Biochemist: One histidine catches my eye, close to the tail of the bacterial ribonuclease P protein component. That protein helps an RNA enzyme trim precursor tRNAs, and here it is the target of a nanobody. Two sequences first.

Target, ribonuclease P protein component: MSGFTFTKEERLCHRKDISTLFREGKSVFTPGYSAKFLISSKPQTYPARVLFSVPKRNFKRAVDRNRIKRLLREAYRCNKTEIYEFLNQKGITLHIGIVYSGRSIPSYGLADEKISLILHQIKKEIKKQNISGSEHFGSNGE

Starting nanobody: EVQLVESGGGLVQAGGSLRLSCVASGITGGLDIMAWYRQPPGNERDWVATISRDSTIYADSVKGRFTVSRDNAKNTLYLQMNSLEPEDTATYYCWDWYRRIWGQGTLVTVSS

In silico complex, binder last:
């Protein structure tokens, strides 16, 4: 039976790509979380690469930041399927950065709900802007 | 000139199998990230699968029934379709992500 996966190919890790995302990406917000997303011109197997950030100013201990990042990655892994299908259908590839700005370690249930909401908001923003696969499909379909 | 040509489509009964081919001609540097899409009659083109040198991903609707492979010496992409269902009826296209070109398509009809 297939289960949820999250591989290194789904991680956004190149410094130039991260810098470009935060400089040029579009923003989506929900309480305790902010996200940036940017359409990537680079072909990639998975339709999204994501990073998770937990600011040192809110959590001084690395162990706490790493625990929060693990919770967020687990929530993403369990909620990504719908947006991945949408992105593949549209021929869109994304870079995504999710920043946790809350003041306490979230429960998994809260992290799950908020990540799901962030991903739905990104999908809505792409639909609202009428972004199509023309940038990737080279359709001459205008 | 670079071209992608699909073949192997036809009429098959539900539960049957077909193997599609996509031959790339006029290319230099070989195949890299490739994909299969399909267009059911009267509907939008749907994503089926994407393959790179390192990984392959499938749409949920075909996972476990379809397998993508490639023969790099022949610059050929394959789609093995098993346990076909009437909902798999579509024109199947290959797509080259780097060169941003489509093949002409091959029709698969699955009868019940």
């Amino acid at each position: 039976m297939s289960g949820f996966t999250f591989t290194k190919e789904e991680r956004l890790c190149h410094r130039k790509d991260i810098s470009t995302l935060f400089r040029e990406g579009k923003s989506v917000f929900t309480p305790g979380y902010s996200a940036k997303f940017l359409i990537s011109s680079k072909p990639q197997t998975y339709p999204a690469r994501v990073l998770f950030s937990v600011p040192k100013r809110n959590f001084k201990r690395a162990v706490d930041r790493n625990r929060i990042k693990r919770l967020l990655r687990e929530a993403y892994r369990c909620n990504k399927t719908e947006i991945y299908e949408f992105l593949n259908q549209k021929g869109i590839t994304l870079h995504i950065g999710i920043v946790y700005s809350g003041r306490s370690i979230p429960s998994y249930g809260l992290a799950d709900e908020k990540i799901s909401l962030i991903l739905h908001q990104i999908k809505k923003e792409i639909k609202k802007q009428n972004i199509s696969g023309s940038e990737h499909f080279g359709s001459n379909g205008e | 000139e670079v071209q992608l040509v699909e073949s192997g489509g036809g009429l098959v009964q539900a539960g049957g199998s077909l193997r599609l081919s996509c031959v790339a001609s006029g290319i230099t540097g070989g195949l890299d990230i490739m994909a299969w899409y399909r267009q059911p009659p009267g509907n939008e083109r749907d994503w089926v699968a994407t393959i790179s040198r390192d990984s392959t991903i499938y749409a949920d609707s075909v996972k476990g029934r379809f397998t993508v492979s490639r023969d790099n010496a022949k610059n050929t992409l394959y789609l093995q379709m098993n346990s076909l269902e009437p909902e798999d009826t579509a024109t199947y296209y290959c797509w080259d992500w780097y060169r941003r070109i489509w093949g002409q398509g091959t029709l698969v009809t699955v009868s019940s």

The histidine is H136, and numbering simply runs along each chain as shown, not by an antibody scheme. What meets it?

Structural biologist: The binder's CDR3. R100 hydrogen-bonds through its side chain to the backbone of H136, and W95 packs against H136 and its neighbor F137. Further along CDR3, W97 and Y98 lie on target P43. CDR2 works the adjoining loop, T45 and Y46, while framework residues R45, D46 and W47 hold Q89 on a helix. All of this, structures and outcomes alike, is computed from a model's view of the interface; nothing has been measured.

Biochemist: Let's begin in CDR3. Does the W97->F variant enhance binding of the binder to the target?

Structural biologist: No, it is predicted to reduce binding, and by a large margin. W97 packs on the target's P43 and G91. With F97 the model no longer settles on a trustworthy placement, so there are no new contacts to read. Phenylalanine is also aromatic but smaller, so perhaps it covers too little of this surface. The starting design remains the current lead.

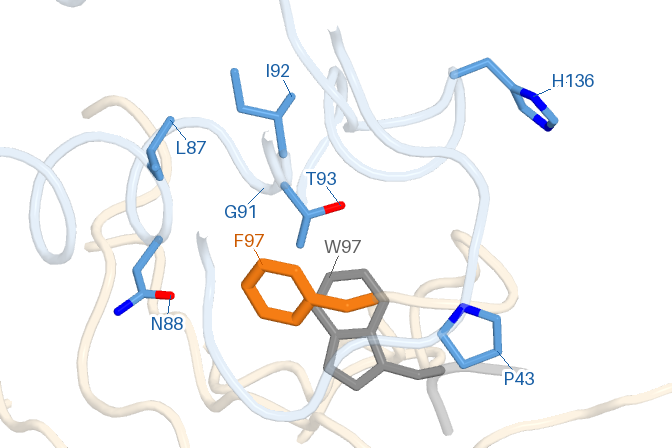
W97->F near target residues P43, G91 and H136, with the old side chain gray, the new one orange and the target's residues blue. Only one of the repeated predictions is pictured each time, with dashes for its possible hydrogen bonds; the discussion ignores those that don't recur across predictions.

Biochemist: Same position, different side chain. What happens to affinity for the target when W97->L is introduced into the binder?

Structural biologist: Predicted affinity falls, again by a lot. The tryptophan's packing on P43 and G91 is replaced by a leucine whose position the model cannot place with confidence. Leucine is greasy, but it is smaller and has no aromatic ring, which may be why it cannot stand in. The current lead is unchanged.

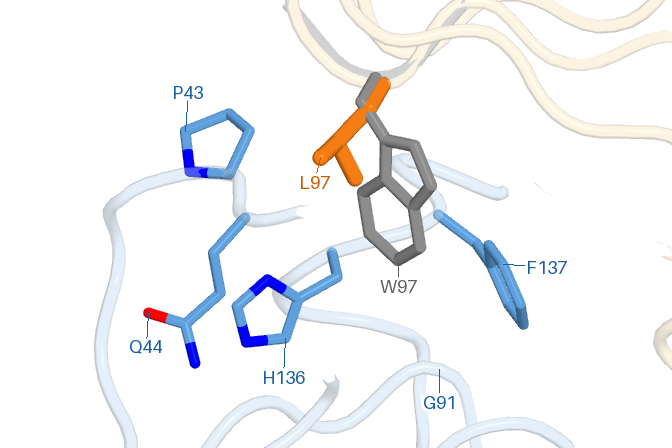
W97->L laid onto the earlier design's pose, near target residues P43, G91 and H136.

Biochemist: Over to the end of CDR2. I'm planning to introduce A59->V. What happens to binding?

Structural biologist: Binding is predicted to increase, clearly. A59 only grazes E85, a helix residue on the target. V59 packs against it. The likely reason is size: valine offers more nonpolar surface to the carbon part of the E85 side chain. The mutation is kept, and A59->V becomes the current lead.

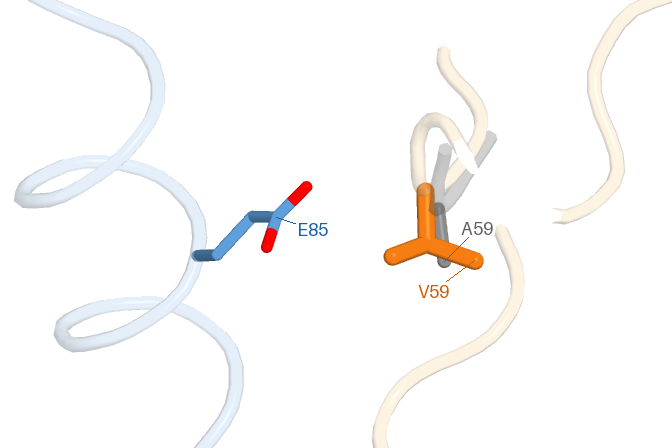
A59->V beside target residue E85.

Biochemist: On top of that, in CDR1, how does I33->V change affinity for the target?

Structural biologist: It probably raises it, by a plain step in the predictions. I33 packs on the target's P43 and Q44, and V33 packs on the same two residues. The contact list therefore doesn't account for the gain. A slightly smaller nonpolar side chain may simply fit better there, but that is a guess. The current lead now carries A59->V + I33->V.

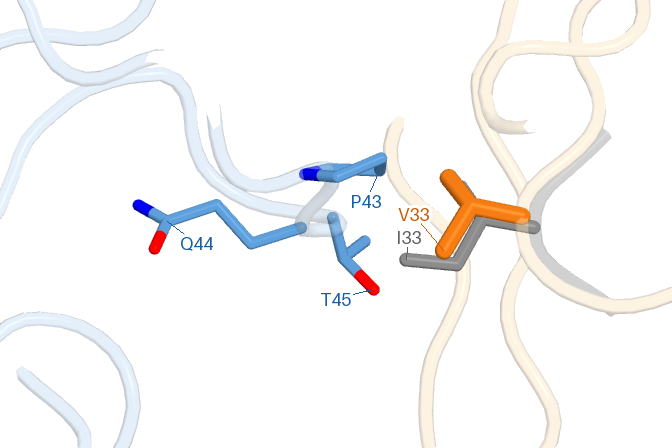
I33->V near target residues P43, Q44 and T45.

Biochemist: Back to CDR3, near its end. Is the I101->E variant going to bind the target worse?

Structural biologist: No, about equally, according to the model. I101 packs on the target's N140, and E101 has no lasting contact with the target. Meanwhile the neighboring R100 picks up a side-chain hydrogen bond to the backbone of S41. That gain may offset the loss, or the N140 contact may matter little. With no improvement, the current lead stands.

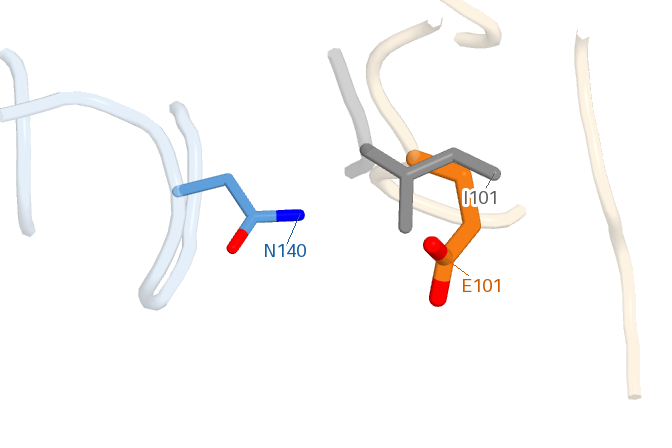
I101->E near target residue N140.

Biochemist: And an aromatic there? Does the I101->Y variant enhance binding of the binder to the target?

Structural biologist: No, binding is predicted to be unaltered. Isoleucine's packing on N140 shrinks to a light touch from Y101. As the glutamate also left the prediction level, the N140 contact at this position probably contributes little. The mutation is not carried forward.

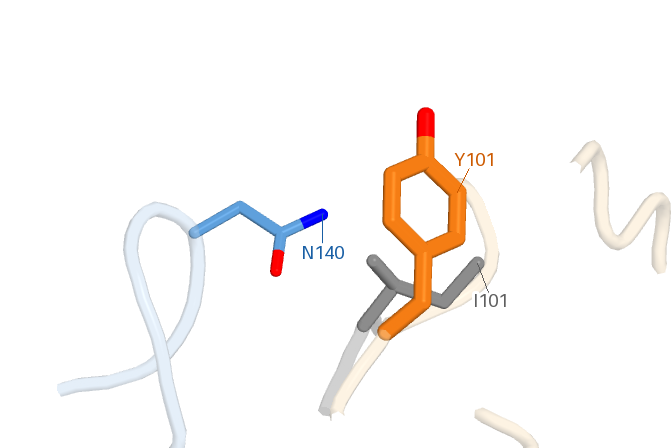
I101->Y near target residue N140.

Biochemist: In the middle of CDR2, what happens to affinity for the target when S52->G is introduced into the binder?

Structural biologist: Predicted affinity rises, clearly. S52 hydrogen-bonds to the target's T45 through its side chain. G52 has no side chain to do that, yet its backbone hydrogen-bonds to T45 instead, and nearby S55 now packs on T45 as well. Losing the side chain may let the loop sit closer to T45. The current lead becomes A59->V + I33->V + S52->G.

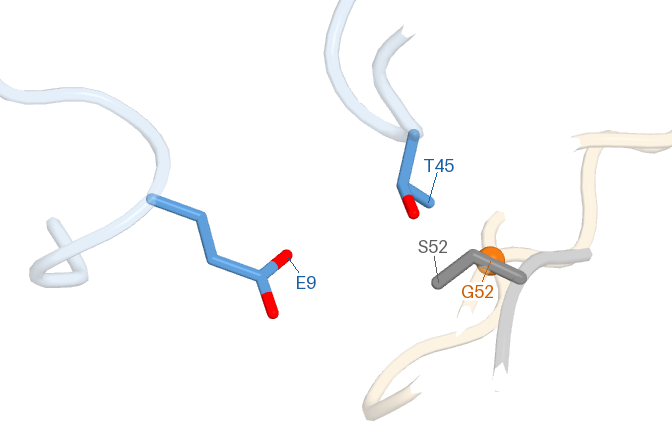
S52->G near target residues E9 and T45.

Biochemist: Now the arginine that reaches our histidine. I'm planning to introduce R100->N. What happens to binding?

Structural biologist: Binding is predicted to decrease sharply. In the current lead, R100 hydrogen-bonds to the backbone of H136 and also packs on that residue. With N100 the model gives no dependable placement. Asparagine is much shorter and uncharged, so it probably can't replace that reach. The current lead is kept.

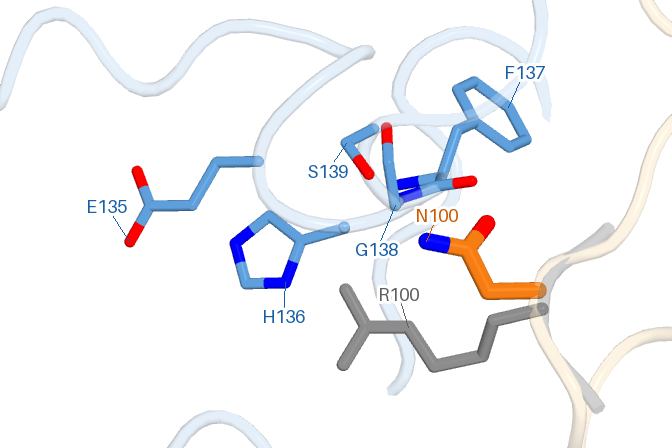
R100->N laid onto the earlier design's pose, near target residues H136 and F137.

Biochemist: Two residues earlier in CDR3, how does Y98->D change affinity for the target?

Structural biologist: It probably leaves it unchanged. Y98 packs on the target's P43, while D98 scarcely reaches it. Swapping an aromatic ring for a small acid at no predicted cost suggests that this particular contact adds little. There is no gain either, so Y98 stays.

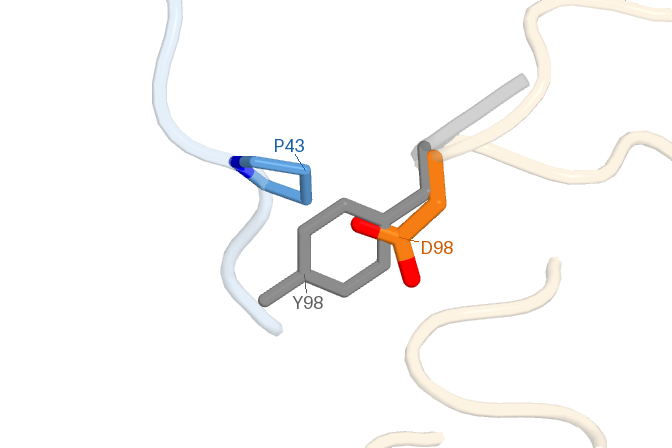
Y98->D near target residue P43.

Biochemist: At the start of CDR2, is the T50->H variant going to bind the target worse?

Structural biologist: Yes, far worse by prediction. T50 packs on the target's T45. Once histidine is there, the model loses confidence in where the side chain goes. Histidine is considerably bulkier than threonine, so crowding against the T45 loop is a reasonable suspicion. The current lead is unchanged.

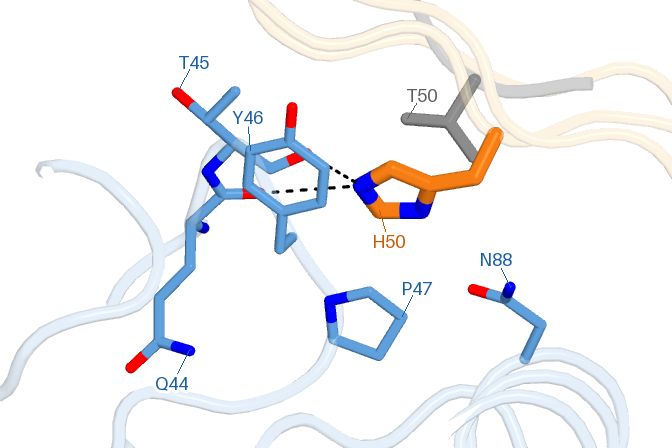
T50->H near target residues Q44, T45 and N88.

Biochemist: Returning to the CDR3 tryptophan, now in the current lead: does the W97->H variant enhance binding of the binder to the target?

Structural biologist: No, it is predicted to reduce binding, though this time the drop is moderate. W97 packs on P43 and G91; H97 keeps P43 and loses G91. Histidine has a ring, but a smaller and more polar one, which probably suits a proline surface less well. Tryptophan is retained.

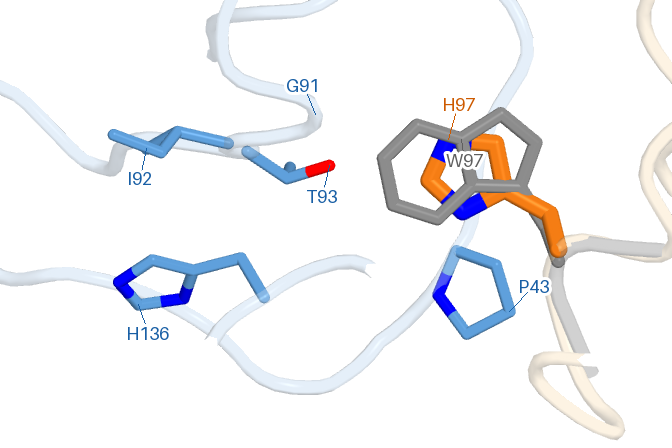
W97->H near target residues P43, G91 and H136.

Biochemist: Position 50 again, with a nonpolar side chain. What happens to affinity for the target when T50->L is introduced into the binder?

Structural biologist: Predicted affinity falls a long way. Threonine's packing on T45 gives way to a leucine with no reliable placement. Histidine is polar and leucine is not, but both are larger than threonine, so size looks like the shared problem. T50 stays in the current lead.

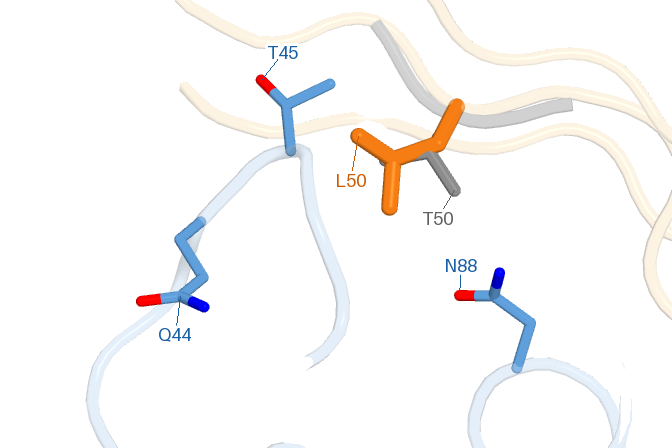
T50->L laid onto the earlier design's pose, near target residues Q44, T45 and N88.

Biochemist: I'm planning to introduce Y98->F. What happens to binding?

Structural biologist: Binding is predicted to stay put. Y98 packs on P43 and so does F98; the only thing removed is the hydroxyl, which evidently isn't needed in the model. Together with the aspartate result, this marks position 98 as tolerant. The current lead stands.

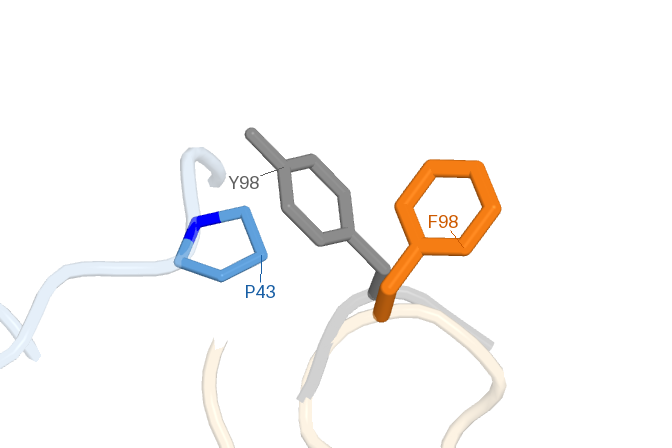
Y98->F near target residue P43.

Biochemist: Position 52 is a glycine in the current lead. How does G52->M change affinity for the target?

Structural biologist: It probably lowers it, and heavily. G52 meets T45 through a backbone hydrogen bond. With M52 the model can't commit to a placement, so the fate of that bond is unclear. A long side chain probably has no room where the loop runs this near the target. Glycine is kept.

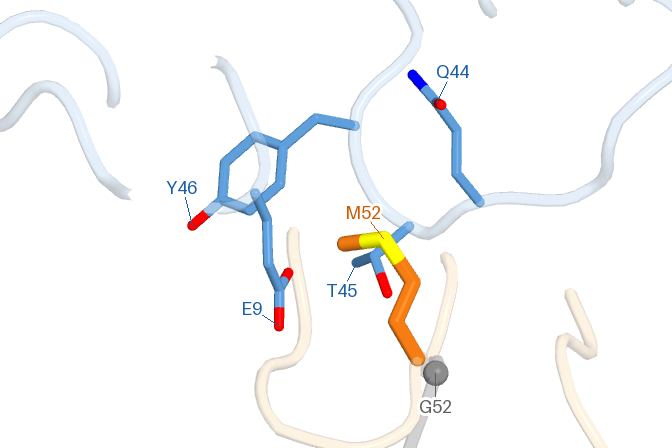
G52->M laid onto the earlier design's pose, near target residues E9, T45 and Y46.

Biochemist: Is the R100->A variant going to bind the target worse?

Structural biologist: Yes, far worse in the model's judgment. R100's hydrogen bond to the H136 backbone and its packing there both disappear. A100 has no lasting target contact, and the whole binder is placed differently. Alanine has neither the length nor the charge of arginine, which fits the idea that R100 helps fix the pose. The current lead is unchanged.

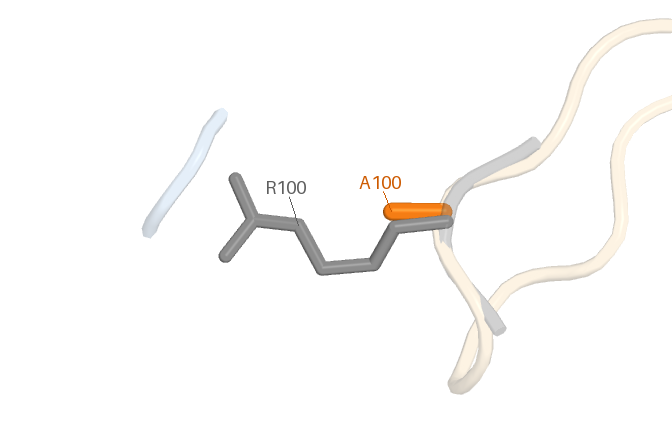
R100->A, with the old binder laid onto the new pose; no target residue is close enough to be drawn.

Biochemist: Phenylalanine at 97 was tried on the starting design. Does the W97->F variant enhance binding of the binder to the target when made in the current lead?

Structural biologist: No, binding is predicted to be unaltered. F97 keeps the packing on P43 and gives up G91. So a smaller but still nonpolar ring is tolerated here, although it was not in the starting design. The three mutations added since then may make up for it, but nothing separates their contributions. Tryptophan stays, as phenylalanine brings no gain.

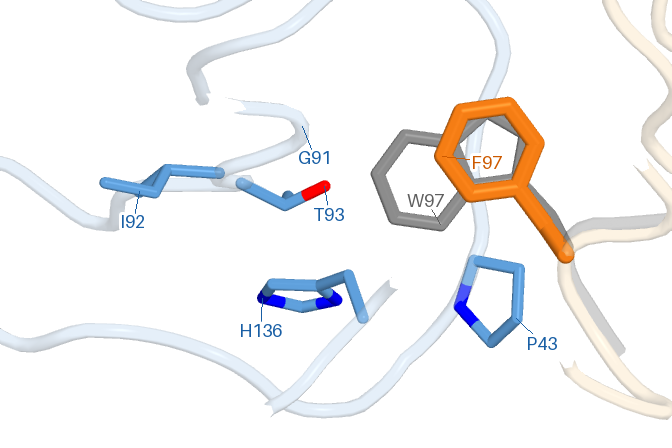
W97->F in the current lead, near target residues P43, G91 and H136.

Biochemist: What happens to affinity for the target when R100->Q is introduced into the binder?

Structural biologist: Predicted affinity falls, again by a wide margin. The contacts with H136 are gone, the binder takes up a different pose, and Q100 just brushes Q44 and T45. Glutamine is longer than asparagine or alanine and can still hydrogen-bond, but it has no positive charge and is shorter than arginine. R100 is kept.

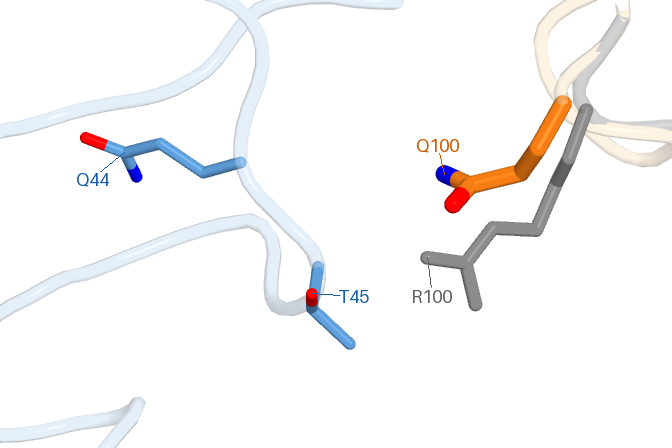
R100->Q, with the old binder laid onto the new pose, near target residues Q44 and T45.

Biochemist: Next to the glycine in CDR2, I'm planning to introduce R53->L. What happens to binding?

Structural biologist: Binding is predicted to decrease, to a moderate degree. Neither R53 nor L53 has a lasting contact with the target, so the contacts don't explain the drop. The arginine may help in some less direct way, but that remains open. The current lead keeps R53.

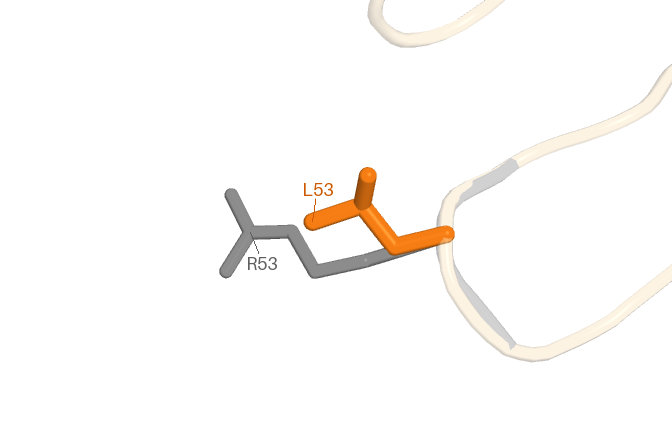
R53->L; no target residue is close enough to be drawn.

Biochemist: Where does that leave us?

Structural biologist: The best design carries I33->V + S52->G + A59->V. It is predicted to be far better than the start, with moderate confidence in its interface.

Final nanobody: EVQLVESGGGLVQAGGSLRLSCVASGITGGLDVMAWYRQPPGNERDWVATIGRDSTIYVDSVKGRFTVSRDNAKNTLYLQMNSLEPEDTATYYCWDWYRRIWGQGTLVTVSS

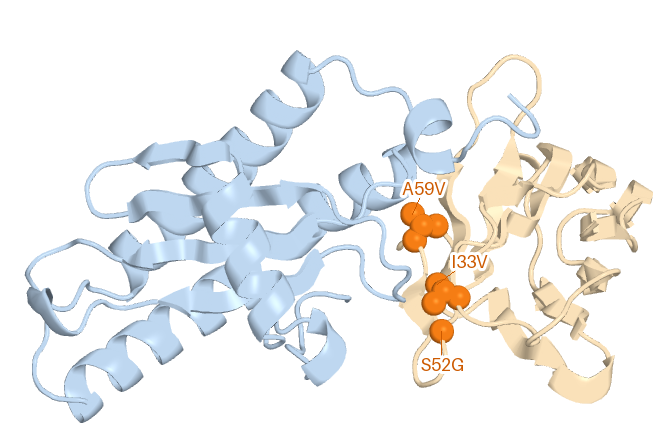
The whole final complex, target pale blue and binder pale orange, with the side chains that differ from the start as orange spheres.

Biochemist: So what does this target want from a binder?

Structural biologist: The predictions favor an arginine at 100, reaching the H136 backbone; asparagine, alanine and glutamine all fail there. At 97, facing P43 and G91, they favor a large nonpolar aromatic. Tryptophan is the safest choice, phenylalanine is acceptable only in the improved design, and histidine is weaker.

Biochemist: And around the T45 loop?

Structural biologist: Keep side chains small. Threonine at 50 beats histidine and leucine, and glycine at 52 beats serine and, by far, methionine. At the edges, valine is favored at 59 against E85 and at 33 against P43 and Q44, though the reason at 33 is unclear. Positions 98 and 101 tolerate quite different side chains, so they are poor places to look for large gains, at least from the changes tried. R53 is worth keeping, even without a contact to explain it.

Biochemist: Anything still untested?

Structural biologist: Binder D54 sits close to target E9, and D60 close to E85. Those are like charges, usually unfavorable, but no mutation here probes them. The framework's hold on Q89 is untested too, and whether any of these designs really binds is unknown.